# Side-chain replacements in a minibinder against an SsgA family regulator

The target was an SsgA family sporulation and cell division regulator from an unclassified Kitasatospora.

Target sequence: MTTRTRVTTAVTAELLLPDAVRLPVRSTWRYDCGDPFAVHVDFDVEPGISEHWTFSRDLLAEGLDVPAGYGDVLIEPEAGHQHVLLILRGVDGSTAVLRAGCAGLQEFLRRSFAGVPSGGEQYRADLDEWIRAALDNGGLDSGGQTPSSHR

Starting binder, 90 residues: MKFTEEEKALIQKYVRKVGDKALENTLPGPYDPEEIPEELKEFFDKLIAAKNIEELIEVFEEQLSIPEFKESREEIKEFLEELKKLQKRR

Modelled complex:
């Protein structure tokens, strides 16, 4: 059993559809210090079917305060900063707009930063890689033997 | 880099936990990415450059007193004692 940082938070969201239709969608947000730059979210769109998204933790943090992102993931706060819009473009070119509560996402982020502070992500990744290499005896040089051994 | 199975067991037992705790101990400060303490940066830089038990001992001995290790200091001393026992047996 490891004690490494893993955060899971359920956040109720709404899928925004045409004609002001809003469909409740459960979202499950995950952060694992083994992938320290990223957040993962699953949206439960149908029974047994979840849509998985991965994007930058920093993008989420910025998007709770001001419009942020480019490409397939855009995040922007609504007026009053009680909710954020997640604007997600799928590989087929379709666009989904989800509305989620800021407080839940802020708490999710606070817990993630409690384990791996902003700016500490690369150090955490380097630590993991060093340990992996040390336990593998192959080191960072290769997956096989080194040409020589010395101390 | 090369470690014996006994050295690997100690690395697995101590190093991730100590490193994770040090990162947690930066949280009372600002969340500005450029505010990670320089002594903690130095520790990580030296750790990832360590290739053997002698260098690993040196890294932890040199950095034992940094503030981020305050809560881990006794664990680090235990780690060092065990590493030094293995070093003597070689």
């Amino acid at each position: 059993m490891t004690t490494r940082t893993r955060v899971t938070t359920a956040v109720t969201a709404e899928l925004l559809l045409p004609d002001a239709v809003r469909l409740p969608v459960r979202s499950t947000w995950r952060y694992d210090c083994g992938d320290p730059f990223a957040v993962h979210v699953d949206f439960d769109v149908e029974p047994g079917i979840s849509e998985h998204w991965t994007f930058s933790r920093d993008l989420l943090a910025e998007g709770l305060d001001v419009p942020a992102g480019y490409g397939d993931v855009l995040i922007e706060p609504e007026a009053g900063h009680q909710h954020v819009l997640l604007i997600l473009r799928g590989v087929d070119g379709s666009t989904a707009v989800l509305r989620a509560g800021c407080a839940g996402l802020q708490e999710f982020l606070r817990r993630s930063f409690a384990g791996v502070p902003s700016g500490g992500e690369q150090y955490r990744a380097d630590l993991d890689e060093w340990i992996r290499a040390a336990l593998d005896n192959g080191g960072l040089d290769s997956g096989g033997q080194t040409p020589s051994s010395h101390r | 880099m090369k470690f014996t199975e006994e050295e690997k067991a100690l690395i697995q037992k101590y190093v991730r936990k100590v490193g994770d705790k040090a990162l947690e101990n930066t949280l009372p400060g600002p969340y500005d990415p450029e505010e990670i303490p320089e002594e903690l940066k130095e520790f990580f830089d030296k750790l990832i450059a360590a290739k053997n038990i002698e260098e690993l001992i040196e890294v932890f001995e040199e950095q034992l007193s940094i503030p981020e290790f305050k809560e881990s200091r006794e664990e680090i001393k235990e780690f060092l004692e065990e590493l030094k026992k293995l070093q003597k047996r070689r």

The site centred on a helical stretch of the target bearing Tyr123, Arg124, Leu127, Trp130, Ile131 and Leu135, flanked by loops containing Pro117 and Asn137. Every structure and binding effect described here was computed, not measured. Each design was built from, and compared with, the best one so far, called the working design.

## Glutamate 24 to leucine and phenylalanine 44 to histidine

Glu24, in the binder's first helix, rested against target Gly115, while Phe44, in the second, packed on target Tyr123 and Leu127. Predicted affinity decreased sharply, and no reliable complex emerged. Histidine may have been too polar for that greasy patch, but either replacement could have been responsible.

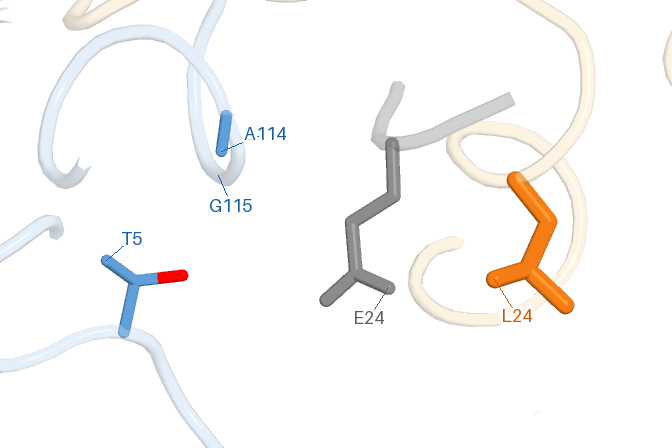
Glutamate 24 to leucine near target Thr5, Ala114 and Gly115, with the old side chain gray, the new one orange and target residues blue. Only one of the repeated predictions is pictured each time, with dashes for its possible hydrogen bonds; some don't hold up in repeat predictions, and the text doesn't count them.

## Arginine 16 to alanine and glutamate 24 to glutamine

In the first helix, Arg16 touched target Ile131 and formed a salt bridge with Asp128, but lay near the like charge of Arg124. Glu24 met target Gly115.

The pair was predicted to be beneficial and gave the new working design. Ala16 only grazed target Leu127 and Ile131. Gln24 kept the Gly115 contact and hydrogen-bonded to target Thr5 and the backbone of Thr3, on which binder Lys21 now packed. Relief of repulsion and the new bonds may both have helped.

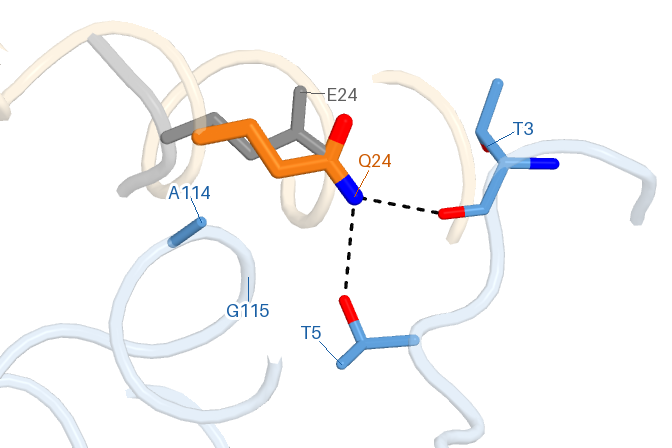
Glutamate 24 to glutamine, with target Thr3, Thr5, Ala114 and Gly115.

## Glutamine 12 to asparagine and isoleucine 36 to glycine

Gln12, in the first helix, lay against target Leu135, and the loop residue Ile36 against target Tyr123. A large predicted loss followed. Asn12 still reached Leu135, but Gly36 made no steady contact, the binder shifted, and its links to target Thr3 and Thr5 disappeared. Glycine may have removed packing and loosened the loop, although it was not tested alone.

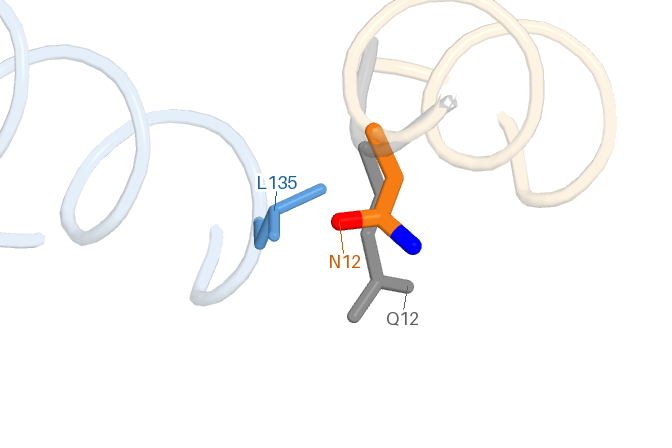
Glutamine 12 to asparagine, beside target Leu135.

## Glutamine 24 to lysine and lysine 51 to phenylalanine

Gln24 hydrogen-bonded to target Thr3 and Thr5, whereas Lys51, in a binder loop, had no consistent partner. These replacements were expected to reduce affinity greatly, and the binder could not be placed with confidence. Lysine probably could not reproduce the amide's bonds, though the new aromatic ring may also have interfered.

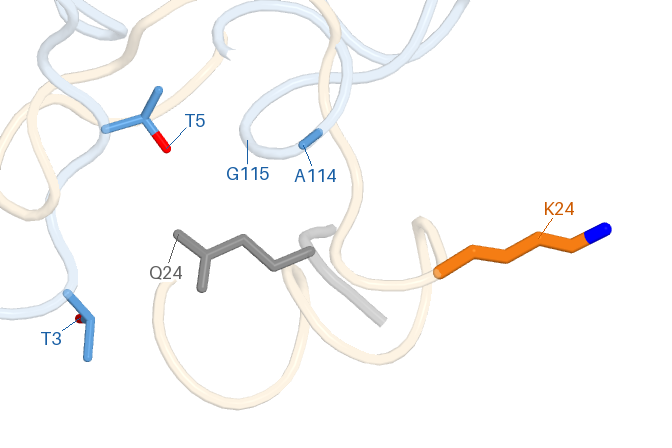
Glutamine 24 to lysine, with target Thr3, Thr5, Ala114 and Gly115.

## Phenylalanine 3 to asparagine and aspartate 20 to histidine

Phe3, in the binder's opening loop, packed on target Trp130 and Ala134, and its backbone bonded to Asn137. Asp20, in the first helix, formed a salt bridge with target Arg124. The combination was predicted to be strongly deleterious and yielded no dependable pose. Losing the ring, the negative charge or both could explain this.

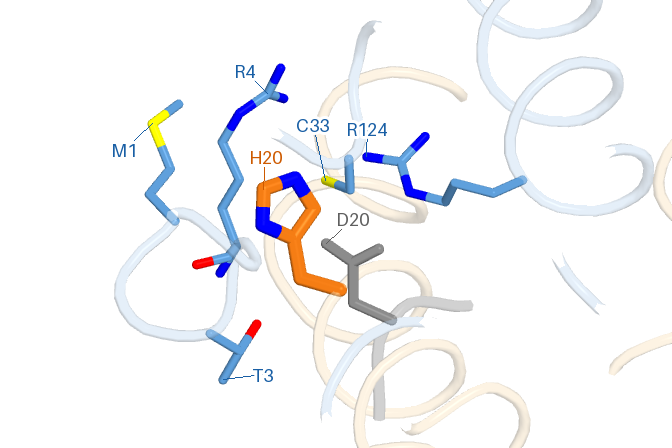
Aspartate 20 to histidine, with target Met1, Thr3, Arg4, Cys33 and Arg124.

## Phenylalanine 44 to alanine

The ring of binder Phe44 leaned on target Tyr123. Its removal was predicted to diminish binding greatly. Ala44 still touched Tyr123, but binder Lys21, Leu23 and Gln24 lost contacts with target Thr3, Arg124 and Thr5, respectively. A methyl group was probably too small to keep the binder seated.

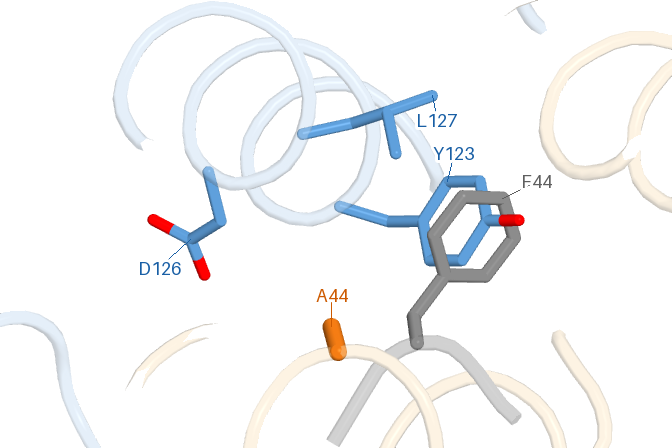
Phenylalanine 44 to alanine, with target Tyr123, Asp126 and Leu127.

## Glutamate 34 to lysine

Glu34, in a binder loop, only brushed target Ser118. Predicted affinity increased, and this became the working design, retaining Ala16 and Gln24. Lys34 lightly touched target Ser118 and Gly119, while binder Ile11 lost contact with target Ala134. These contacts did not explain the gain; a longer-range effect of reversing the charge was one possibility.

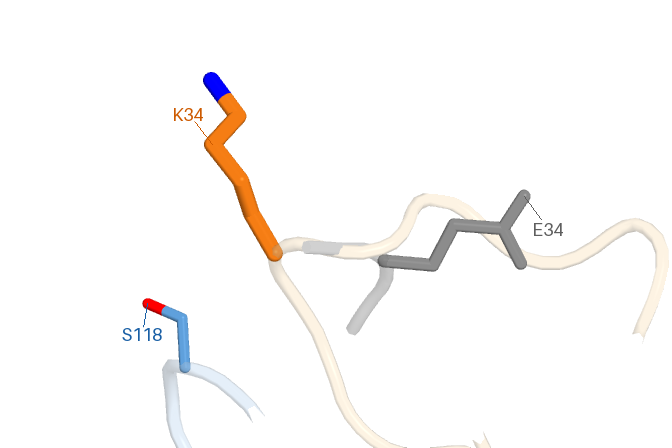
Glutamate 34 to lysine, beside target Ser118.

## Lysine 34 to leucine and aspartate 45 to alanine

Both binder residues were peripheral: Lys34 skimmed target Ser118 and Gly119, and Asp45, in the second helix, skimmed Tyr123. The result was a large predicted loss. Leu34 kept the light contacts, Ala45 had no steady partner, and the links to target Thr3 and Thr5 vanished. Either lost charge may have mattered indirectly.

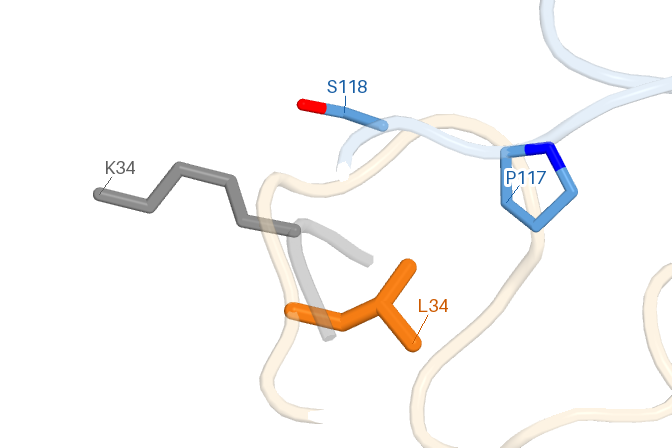
Lysine 34 to leucine, with target Pro117 and Ser118.

## Methionine 1 to valine and lysine 2 to threonine

At the binder's tip, Met1 covered target Trp130, Ala133 and Ala134, and Lys2 grazed Asn137. Predicted affinity fell steeply. The pose shifted: Val1 formed a backbone hydrogen bond with target Leu140, Phe3 packed on that leucine, and Thr2 brushed target Asn137 and Gly139. Binder Lys8 lost its packing on Asn137. The new contacts apparently could not replace methionine's reach, although Thr2 may have shared the blame.

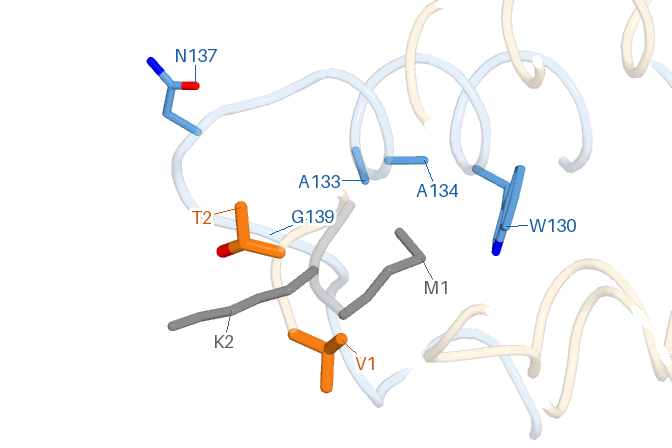
Methionine 1 to valine and lysine 2 to threonine, with target Trp130, Ala133, Ala134, Asn137 and Gly139.

## Phenylalanine 3 to tyrosine and lysine 21 to arginine

Binder Phe3 sat against target Trp130 and Ala134, and Lys21, in the first helix, against target Thr3. The pair was expected to reduce affinity severely and gave no trustworthy complex. A hydroxyl may have suited the nonpolar contact poorly, but its effect could not be separated from arginine's.

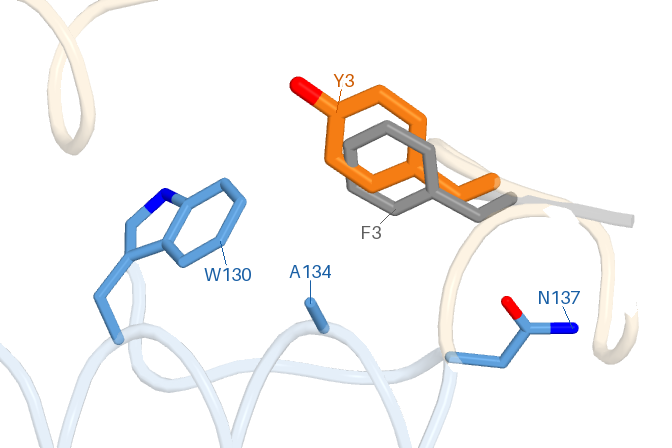
Phenylalanine 3 to tyrosine, with target Trp130, Ala134 and Asn137.

## Valine 15 to serine and leucine 56 to methionine

Val15, in the first helix, and Leu56, in the third, both packed on target Trp130, with Val15 also meeting Ile131. The changes were predicted to be highly deleterious, leaving the binding position uncertain. Small, polar serine was a plausible cause, though flexible methionine could also have disturbed the packing.

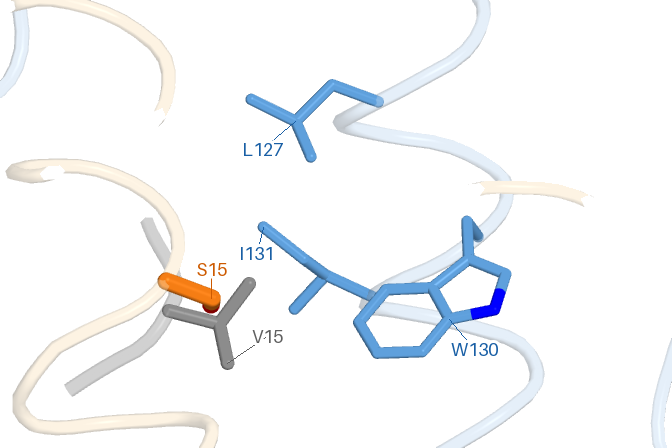
Valine 15 to serine, with target Leu127, Trp130 and Ile131.

## Aspartate 45 to glutamine

Binder Asp45 made only glancing contact with target Tyr123. Predicted affinity dropped markedly. Gln45 had no steady partner; binder Ala16 and Pro30 gained contacts with target Thr2 and Phe113, while those to Thr3 and the Leu23 contact with target Pro117 were lost. Local contacts did not account for the drop, but the earlier alanine design was also consistent with an indirect role for aspartate.

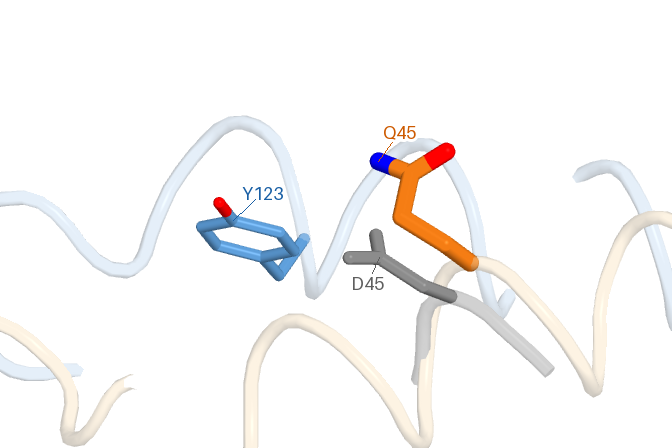
Aspartate 45 to glutamine, beside target Tyr123.

## Phenylalanine 44 to tyrosine

In the working design, Phe44 packed on target Tyr123 and Leu127. Adding a hydroxyl was predicted to diminish binding greatly. Tyr44 kept both contacts and binder Tyr31 reached target Ala61 and Leu109, but the links to Thr3 and Thr5 were lost. Together with the alanine and histidine designs, this suggested a need for a large, wholly nonpolar side chain.

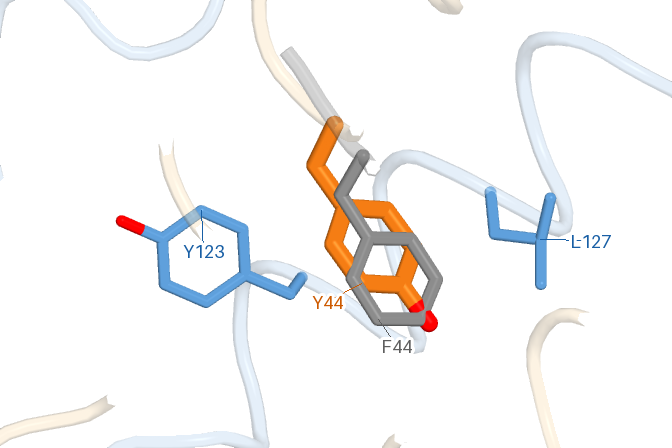
Phenylalanine 44 to tyrosine, with target Tyr123 and Leu127.

## Phenylalanine 3 to leucine

Binder Phe3 presented its ring to target Trp130 and Ala134. Leucine brought a large predicted loss, with no credible pose. Hydrophobicity alone therefore seemed insufficient. The asparagine and tyrosine designs, though each carried a second replacement, also fitted a preference for a flat, nonpolar ring.

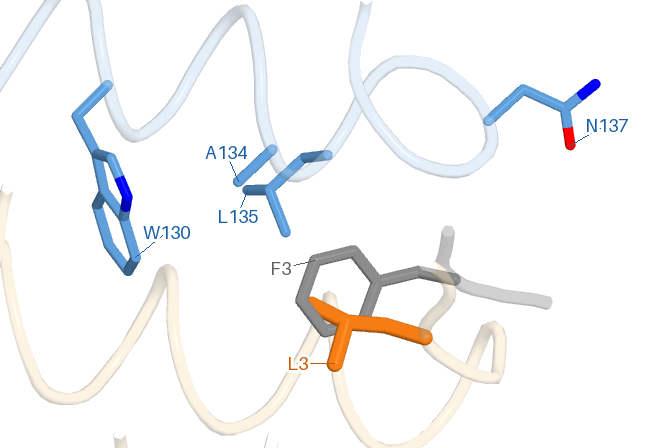
Phenylalanine 3 to leucine, with target Trp130, Ala134, Leu135 and Asn137.

## Leucine 47 to isoleucine

Leu47, in the second helix, packed on target Trp130 and hydrogen-bonded to it through the binder backbone. Its isomer was predicted to be strongly deleterious, and no well-defined complex formed. Isoleucine branches closer to the backbone, which may have spoiled both the packing and the bond geometry.

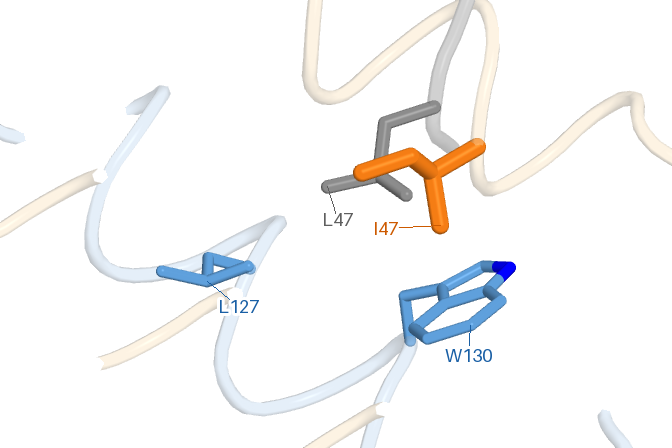
Leucine 47 to isoleucine, with target Leu127 and Trp130.

## Glutamine 24 to glutamate

Binder Gln24 touched target Gly115 and bonded to Thr3 and Thr5. Restoring the original residue was expected to reduce affinity greatly. Glu24 kept only the Gly115 contact, and binder Lys21 left target Thr3. This single replacement isolated glutamine's value, probably because an amide can both donate and accept hydrogen bonds, whereas a carboxylate only accepts them.

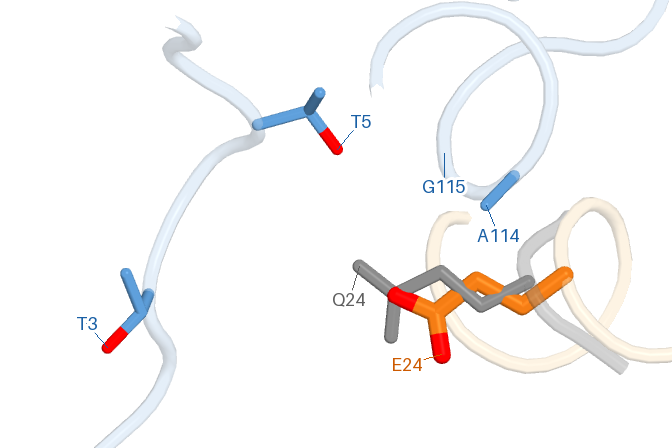
Glutamine 24 to glutamate, with target Thr3, Thr5, Ala114 and Gly115.

## The final design

The best design combined arginine 16 to alanine, glutamate 24 to glutamine and glutamate 34 to lysine. Its interface was modelled with confidence, and its predicted affinity was far above that of the starting binder.

Final sequence: MKFTEEEKALIQKYVAKVGDKALQNTLPGPYDPKEIPEELKEFFDKLIAAKNIEELIEVFEEQLSIPEFKESREEIKEFLEELKKLQKRR

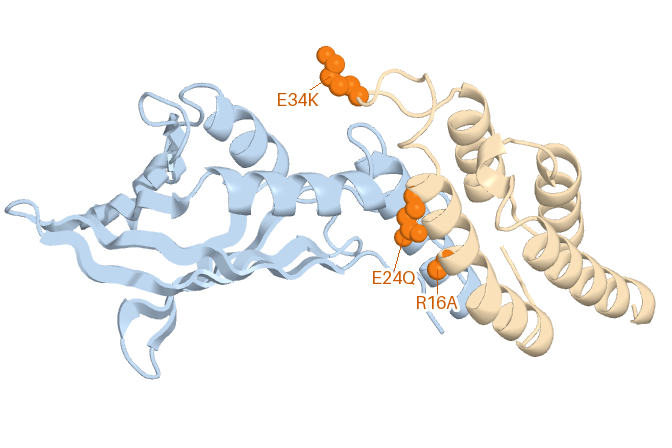
The whole final complex, with the target pale blue, the binder pale orange and side chains that differ from the start as orange spheres.

## What the target wants from a binder

The predictions favored a close-fitting nonpolar cluster around target Trp130, supplied by binder Met1, Phe3, Ile11, Val15, Leu47, Ile48 and Leu56. Single replacements supported phenylalanine at 3 and leucine at 47 in particular. Beside target Tyr123 and Leu127, they favored phenylalanine at binder position 44, with Ile36 packing nearby.

Among the binder's polar residues, the predictions favored glutamine at 24 for bonding to target Thr3 and Thr5, and lysine at 34 and aspartate at 45 for less obvious reasons. Ala16 and the salt bridge from Asp20 to target Arg124 were retained but never tested alone.

The changes to avoid, on these predictions, were shrinking the nonpolar anchors, making them polar, altering their branching or putting a charge at position 24. Even conservative replacements were costly, and many of the predicted losses came with broken contacts to the target's N-terminal loop.